Redesigning a minibinder for an MmcQ-like protein

The starting design is an 88-residue helical minibinder that lays its second helix across an MmcQ-like protein from Actinomycetota.

Target: MTRDLLVQICLEQPEAIEDFPFGEHVSVFKVGGKMFALLPFGSDVVSVTVKCDPGKAESLRQKYSAVRASNFHKKHWNRVFLDGSIPLKEIQEWIEDSYDLVVDNLPKTLRSRLQQEIRDLGD

Starting binder: MNEKIIRQGKKLVEMLENGNYPAKQLSRLKYLTRVKMKEIEKAVEAAKNSPEYESLKKFGEEFKKKSRKAIDEAIARRKKAKAEAKAQ

Modelled complex:
């Protein structure tokens, strides 16, 4: 139930897909072929791993005991445990921030296509 | 120079305020709102030592407030419309 809500949040992001590059035990959500969230199956406590700027990532880890460095990439990725101590709205914002960070680093043509409606408004 | 950013921001808020959108379109508008906010923030920083700084900063603050409100209301309209369709 809580895991399903996180899947919904990830798949709501424009052109997000779910993939299993590391096997069936973890969902990986991608945009433009790049990961922005990882969501394991079968844990008693649901967790999501998201990309974050290193300074902010460390600050969040200091602020919240439920935010840990990821085994995947300690500097740029945080693992967030949904143990009830952090509001879901805040976790949703971190997923959105991760998506935005990943898109900002995509090749220009793909980034521009995702943002096409803004350019059309300016004409 | 910053006129286009302001015009695009105002139009985006207007679209959010005045439309009922399928879930995927609303998600795209939410994403575009986040992109526009970052563009405005960059424009404010770039204008820091110029005469338009204060007006652009004020616009950015108003955009943030209005877009958050418009998104929340668009989500509520979608939830209400979905609940009414189910009841019929």
């Amino acid at each position: 139930m809580t895991r399903d809500l996180l899947v919904q949040i990830c798949l709501e992001q424009p052109e997000a897909i779910e993939d299993f590059p590391f096997g069936e035990h973890v969902s990986v959500f991608k945009v433009g072929g790049k990961m922005f969230a990882l969501l394991p199956f079968g844990s008693d406590v649901v967790s999501v791993t998201v990309k974050c700027d290193p300074g902010k990532a460390e600050s969040l880890r200091q602020k919240y005991s439920a935010v840990r460095a990821s085994n995947f990439h300690k500097k740029h990725w945080n693992r967030v445990f949904l143990d009830g101590s952090i509001p879901l709205k805040e976790i949703q914002e971190w997923i959105e921030d991760s998506y935005d960070l990943v898109v900002d680093n995509l090749p220009k043509t793909l980034r521009s296509r995702l943002q096409q409606e803004i350019r059309d408004l300016g004409d | 120079m910053n006129e286009k950013i302001i015009r695009q921001g105002k139009k985006l808020v207007e679209m959010l305020e005045n439309g009922n959108y399928p879930a995927k379109q609303l998600s795209r508008l939410k994403y575009l709102t986040r992109v526009k906010m970052k563009e405005i923030e960059k424009a404010v920083e770039a204008a820091k030592n110029s005469p338009e700084y204060e007006s652009l900063k004020k616009f950015g603050e108003e955009f943030k407030k209005k877009s958050r409100k418009a998104i929340d209301e668009a989500i509520a309209r979608r939830k209400k419309a979905k609940a009414e369709a189910k009841a019929q």

On that helix, Y31 rests against target P14, Y99, D100 and Q115, while R28, R34 and K38 form salt bridges with acidic target residues. The first helix meets the target's C-terminal loop. The structures and binding outcomes here all come from computation, not experiment.

Each design makes replacements in the incumbent, the best binder so far. Residues belong to the binder unless marked as the target's.

1. What does K4→Y + R7→L + K36→M do, when K4 and R7 contact target G122 and K36 grazes target I118? Prediction: It ranks worse. M36 settles against target I118, but Y4 and L7 find no lasting partner, and the lost contacts may outweigh that gain.

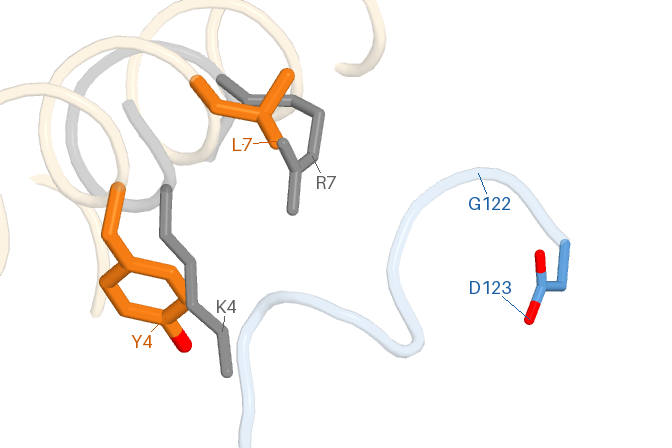
K4→Y + R7→L near target G122 and D123, with old side chains gray, new ones orange and target residues blue. Only one of the repeated predictions is pictured each time, with dashes for its possible hydrogen bonds; only those that persist from model to model count as bonds in the text.

2. L12 brushes target L121, and K30 brushes target Q92 and E96. What follows from L12→F + K30→R? Prediction: The ranking is about level, so the starting design stays. R30 forms a salt bridge with target E96, perhaps offset by the first helix losing hydrogen bonds to the target.

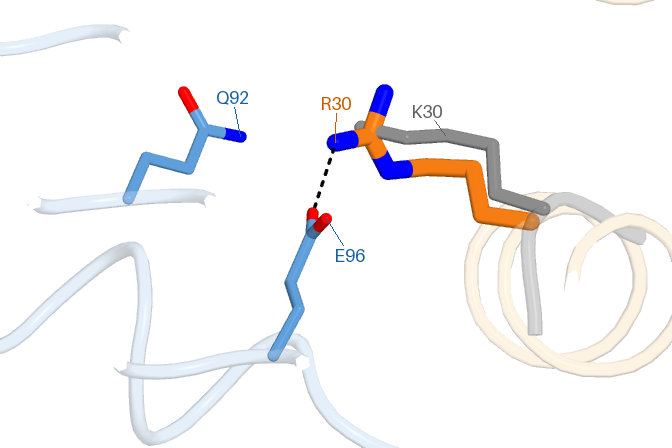
K30→R beside target Q92 and E96.

3. R28 contacts target P14, E15 and L114, K38 pairs with target D100 and D104, and L12 skims target L121. How does L12→F + R28→K + K38→R fare? Prediction: It ranks better and becomes the incumbent. The pose shifts, with K28 hydrogen-bonding to the backbone of target R113 and Q116 and joining L29 against target I118. R38 keeps the salt bridges and adds packing, while F12 has no stable contact. The new seating may explain the gain, though no replacement is isolated.

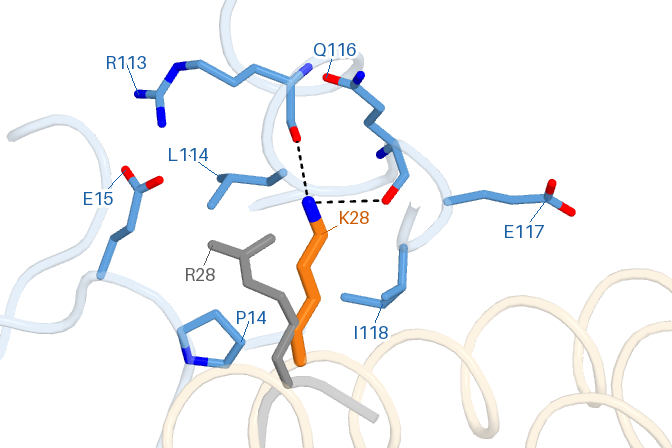
R28→K among target P14, E15, R113, Q116 and I118.

4. Does P22→E + K24→E + R78→Q matter, when none of these positions steadily touches the target? Prediction: The modelled interaction gets stronger, and all three are carried forward. The new residues also lack steady contacts, although Y21 now meets target L121. The effect may be indirect, perhaps through reduced positive charge.

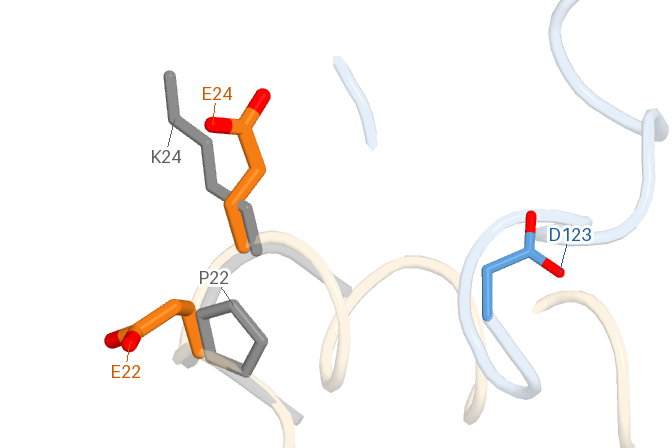
P22→E + K24→E with target D123.

5. Q25 and K28 lie against target I118, and K28 also bonds to the target backbone. What about Q25→H + K28→Y? Prediction: Predicted affinity falls sharply. H25 disengages, Y28 turns to target P14 and L114, and Y21 and L29 lose their packing, suggesting a loosened grip on the target's C-terminal loop.

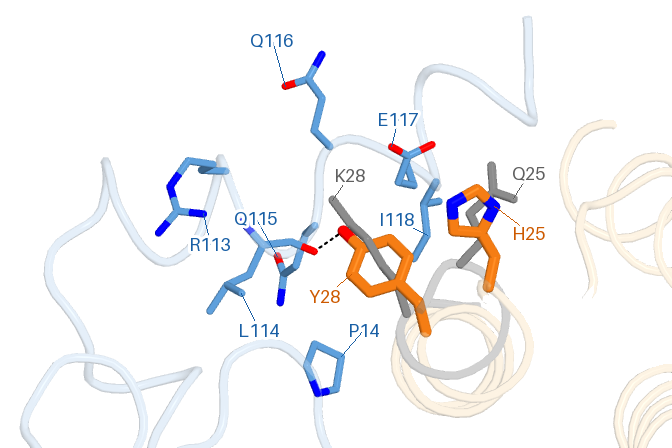
Q25→H + K28→Y near target P14, L114 and I118.

6. Y31 nestles among target P14, Y99, D100 and V103 and hydrogen-bonds to target Q115, which L32 also touches. What comes of Y31→L + L32→M? Prediction: The design scores far below the incumbent. It cannot be placed reliably, plausibly because leucine lacks tyrosine's broad ring and hydroxyl, though M32 may contribute.

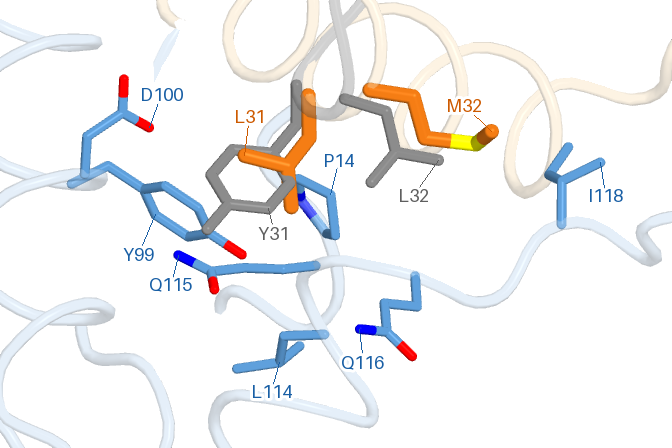
Y31→L + L32→M near target P14, Y99 and Q115.

7. Y21 touches target L121, Q25 touches target I118, and K28 bonds to target R113 and Q116. Where does Y21→I + Q25→L + K28→H land? Prediction: It ranks far worse. Neither I21 nor L25 holds a contact, and H28 moves to target P14 and L114. Greasy side chains alone seem insufficient to hold the loop.

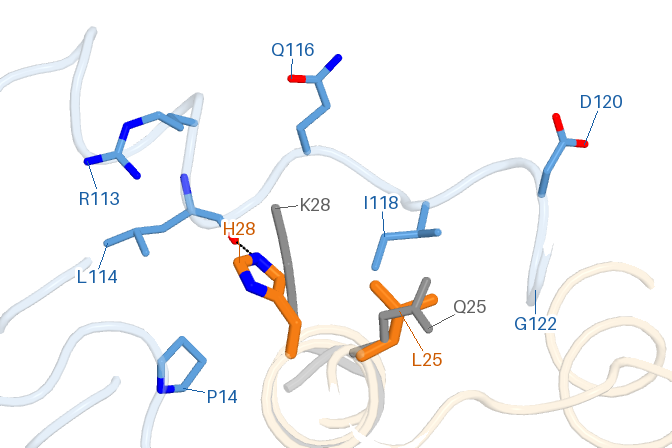
Q25→L + K28→H around target P14, L114 and I118.

8. F12 grazes target E117, while K28 and L29 hold the loop around target I118. What does F12→L + K28→R + L29→V bring? Prediction: It is predicted to impair binding. V29 meets target L121, and R28 forms salt bridges with target E15 and E117. These apparently do not make up for lysine's backbone bonds and leucine's packing.

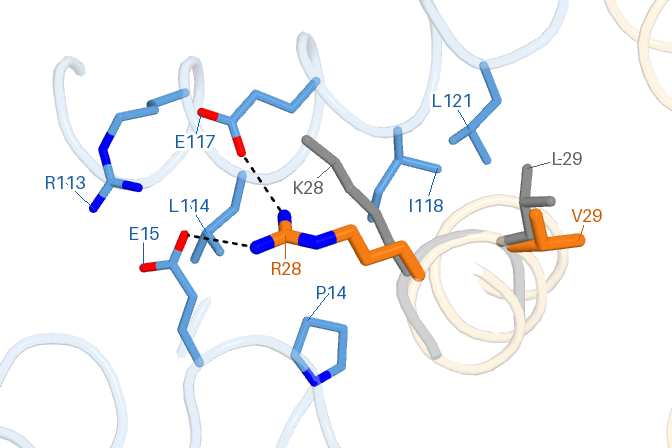
K28→R + L29→V with target E15, E117, I118 and L121.

9. With K28 and L29 against target I118 and Y31 beside target D100, how does K28→Q + L29→S + Y31→E compare? Prediction: The modelled interaction gets much weaker. No dependable pose emerges. Likely causes include lost hydrophobic bulk and a carboxylate facing an acidic surface.

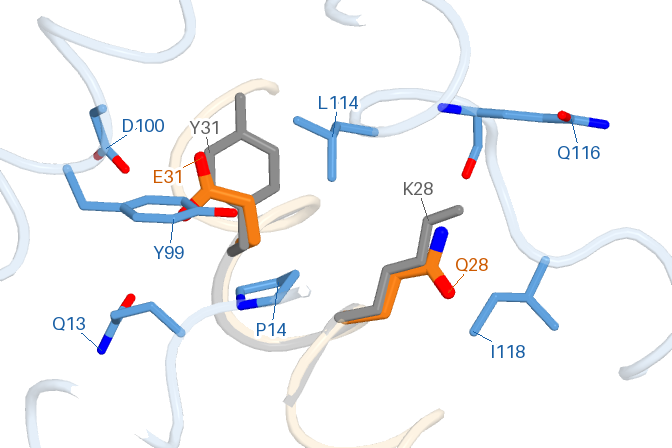
K28→Q + Y31→E laid onto the earlier design's pose, near target Y99, D100 and I118.

10. Y21 leans on target L121, and R68 sits near the like charge of target K89. What is the effect of Y21→H + R68→L? Prediction: Predicted affinity falls. Neither new residue engages, K28 loses its bond to target Q116, and L29 leaves target I118. Any relief from repulsion appears too small to compensate.

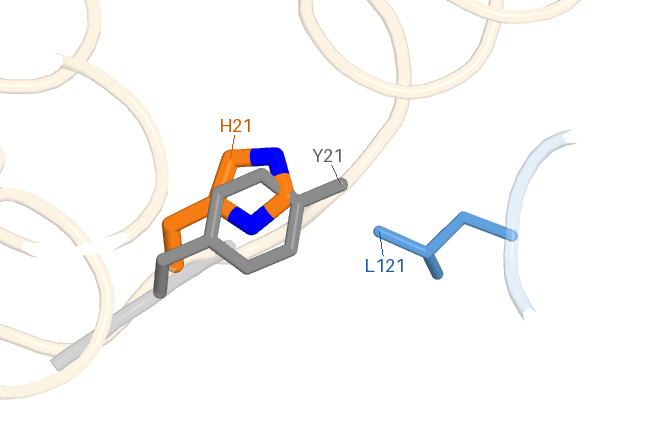
Y21→H beside target L121.

11. Y21 and Q25 touch target L121 and I118 respectively, and Y31 bonds to target Q115. What happens with Y21→T + Q25→R + Y31→W? Prediction: It scores far below the incumbent. W31 occupies much the same site but bonds to target D100, R25 pairs with target E117, and T21 loses contact. K28 loses its backbone bonds, so the combination may unseat the loop.

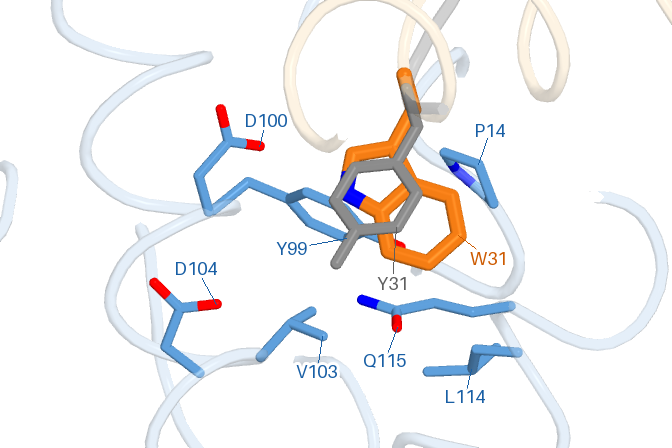
Y31→W among target P14, Y99, D100 and Q115.

12. Q25 meets target I118, L32 meets target Q115, and R68 lies near target K89. How does Q25→I + L32→V + R68→Q perform? Prediction: The design ranks worse. V32 touches target I118, while I25 only skims target L121. Losing Y21's packing and K28's bond to target Q116 may account for the drop.

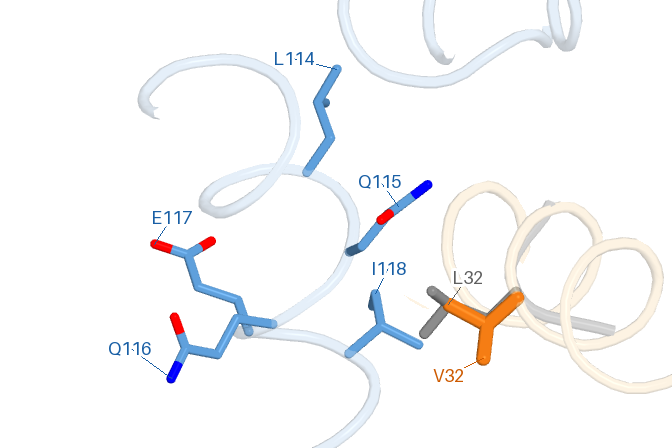
L32→V near target Q115 and I118.

13. S27 bonds to the backbone of target E12, and R38 pairs with target D100. Does S27→H + R38→H alter the ranking? Prediction: It is essentially unchanged, and the incumbent stays. H27 rests on target E12 and V35 gains contact with target Q115, possibly balancing the salt bridge that H38 gives up.

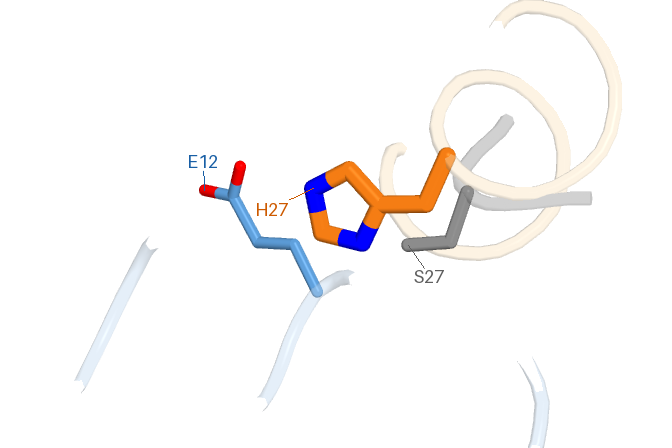
S27→H beside target E12.

14. K28 reaches the backbone of target R113 and Q116, whereas K36 just brushes target E117. What results from K28→S + K36→W? Prediction: The pair is predicted to impair binding severely. S28 still touches target I118 but is probably too short for those hydrogen bonds, and W36 finds no stable partner.

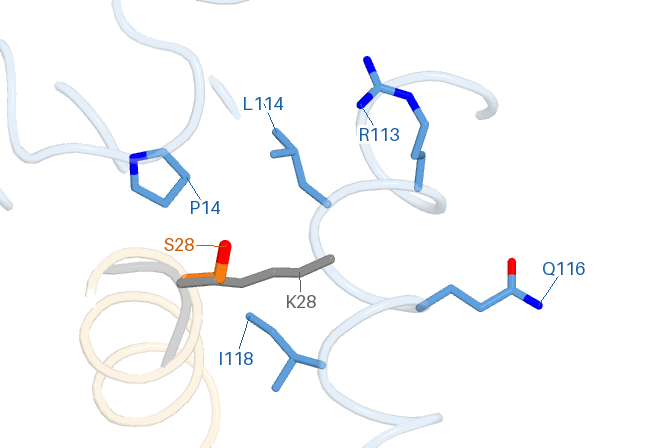
K28→S with target R113, Q116 and I118.

15. Y31 sits against target P14 and Y99, R34 bridges target E96 and D100, and R68 neighbours target K89. What about Y31→H + R34→Y + R68→L? Prediction: Predicted affinity falls steeply. The binder adopts another pose, with H31 and Y34 against target F20, which suggests that the replaced residues help specify the original site.

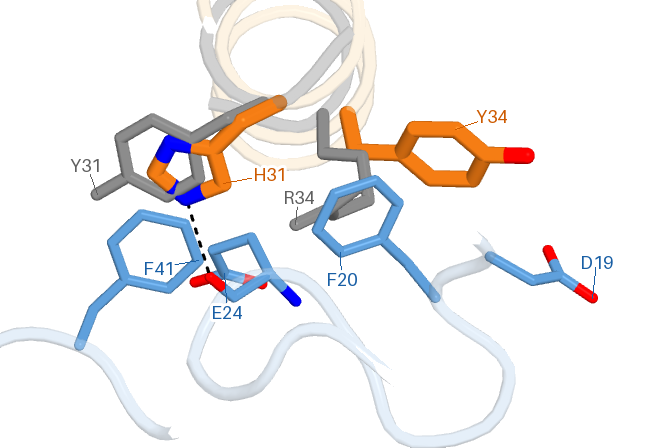
Y31→H + R34→Y near target F20, E24 and F41, with the old binder laid onto the new pose.

16. K30 pairs with target E12, and E39 has no regular partner. How does K30→R + E39→K turn out? Prediction: It scores above the incumbent and replaces it. R30 pairs with target E96, and F12 takes over from Y21 on target L121. K39 makes no steady contact, but its charge may suit this acidic face. The same R30 bridge comes without a gain in design 2, so it cannot take sole credit.

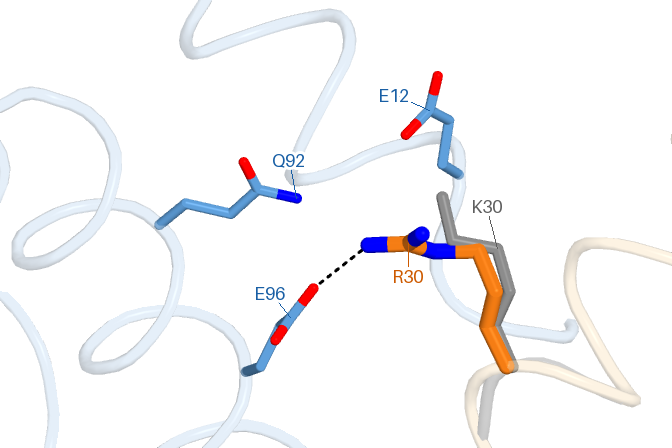
K30→R among target E12, Q92 and E96.

17. S27 bonds to target E12, L29 touches target I118, and Y31 covers target P14 and Y99. What follows from S27→H + L29→M + Y31→K? Prediction: It ranks far worse. Its placement is uncertain, and since design 13 tolerates H27, suspicion falls on the lost aromatic ring, possibly with M29.

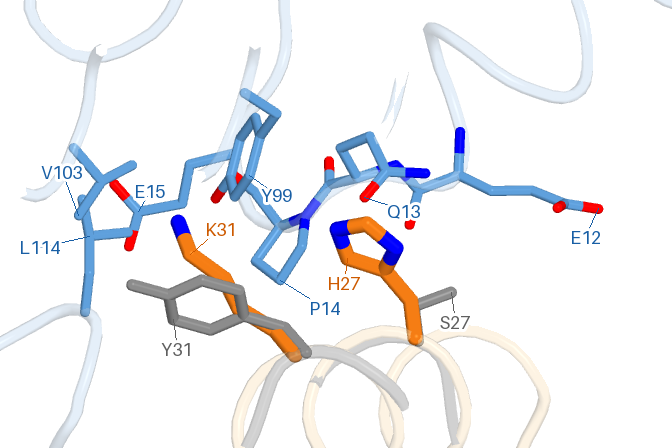
S27→H + Y31→K laid onto the earlier design's pose, near target E12, P14 and Y99.

18. R30 pairs with target E96, and R38 with target D100 and D104. What does R30→Y + R38→Q do? Prediction: The modelled interaction gets far weaker. Y30 hydrogen-bonds to target E96, R34 loses its bridge there, and Q38 hardly reaches the acids. Since design 13 tolerates losing R38, the wider loss of charge pairing is the likelier cause.

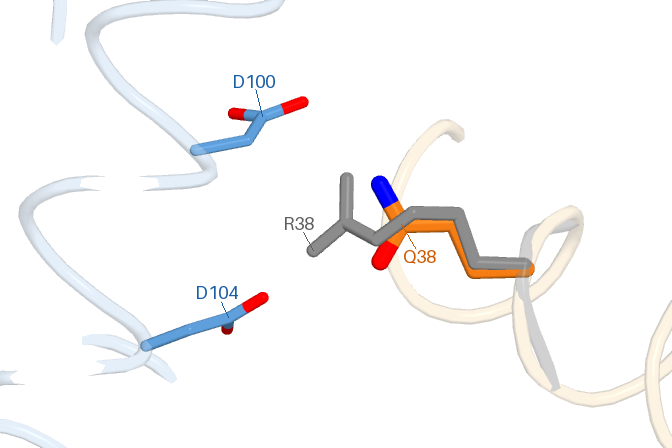
R38→Q beside target D100 and D104.

The best binder is design 16, which ranks far better than the start and carries L12→F + P22→E + K24→E + R28→K + K30→R + K38→R + E39→K + R78→Q.

Final binder: MNEKIIRQGKKFVEMLENGNYEAEQLSKLRYLTRVKMRKIEKAVEAAKNSPEYESLKKFGEEFKKKSRKAIDEAIARQKKAKAEAKAQ

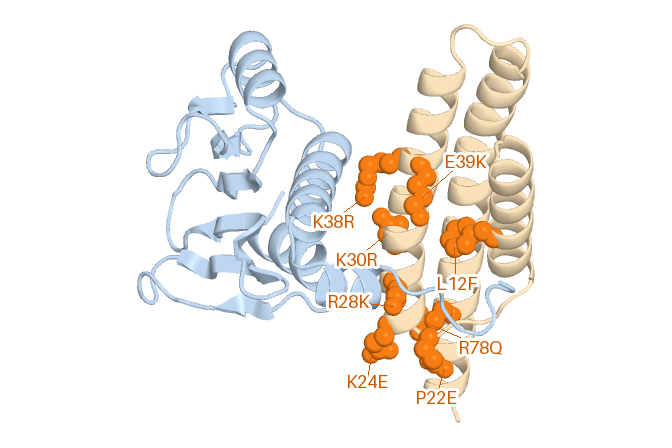
The final complex, with the target pale blue, the binder pale orange and side chains that differ from the start as orange spheres.

The predictions favor an interface carried by the second helix, though grouped replacements leave each residue's role an inference. At its centre they favor tyrosine at 31, packed among target P14, Y99 and V103 and hydrogen-bonded to target Q115. Lysine at 28 reaches the backbone of target R113 and Q116, and arginines at 30, 34 and 38 match target E96, D100 and D104. Q25, L29, L32 and an aromatic ring at 12 or 21 supply packing along target Q115, I118 and L121.

They disfavor replacing Y31 or K28, even with similar side chains, removing several positive charges from the helix, and trading contacts with the target's C-terminal loop for an extra salt bridge.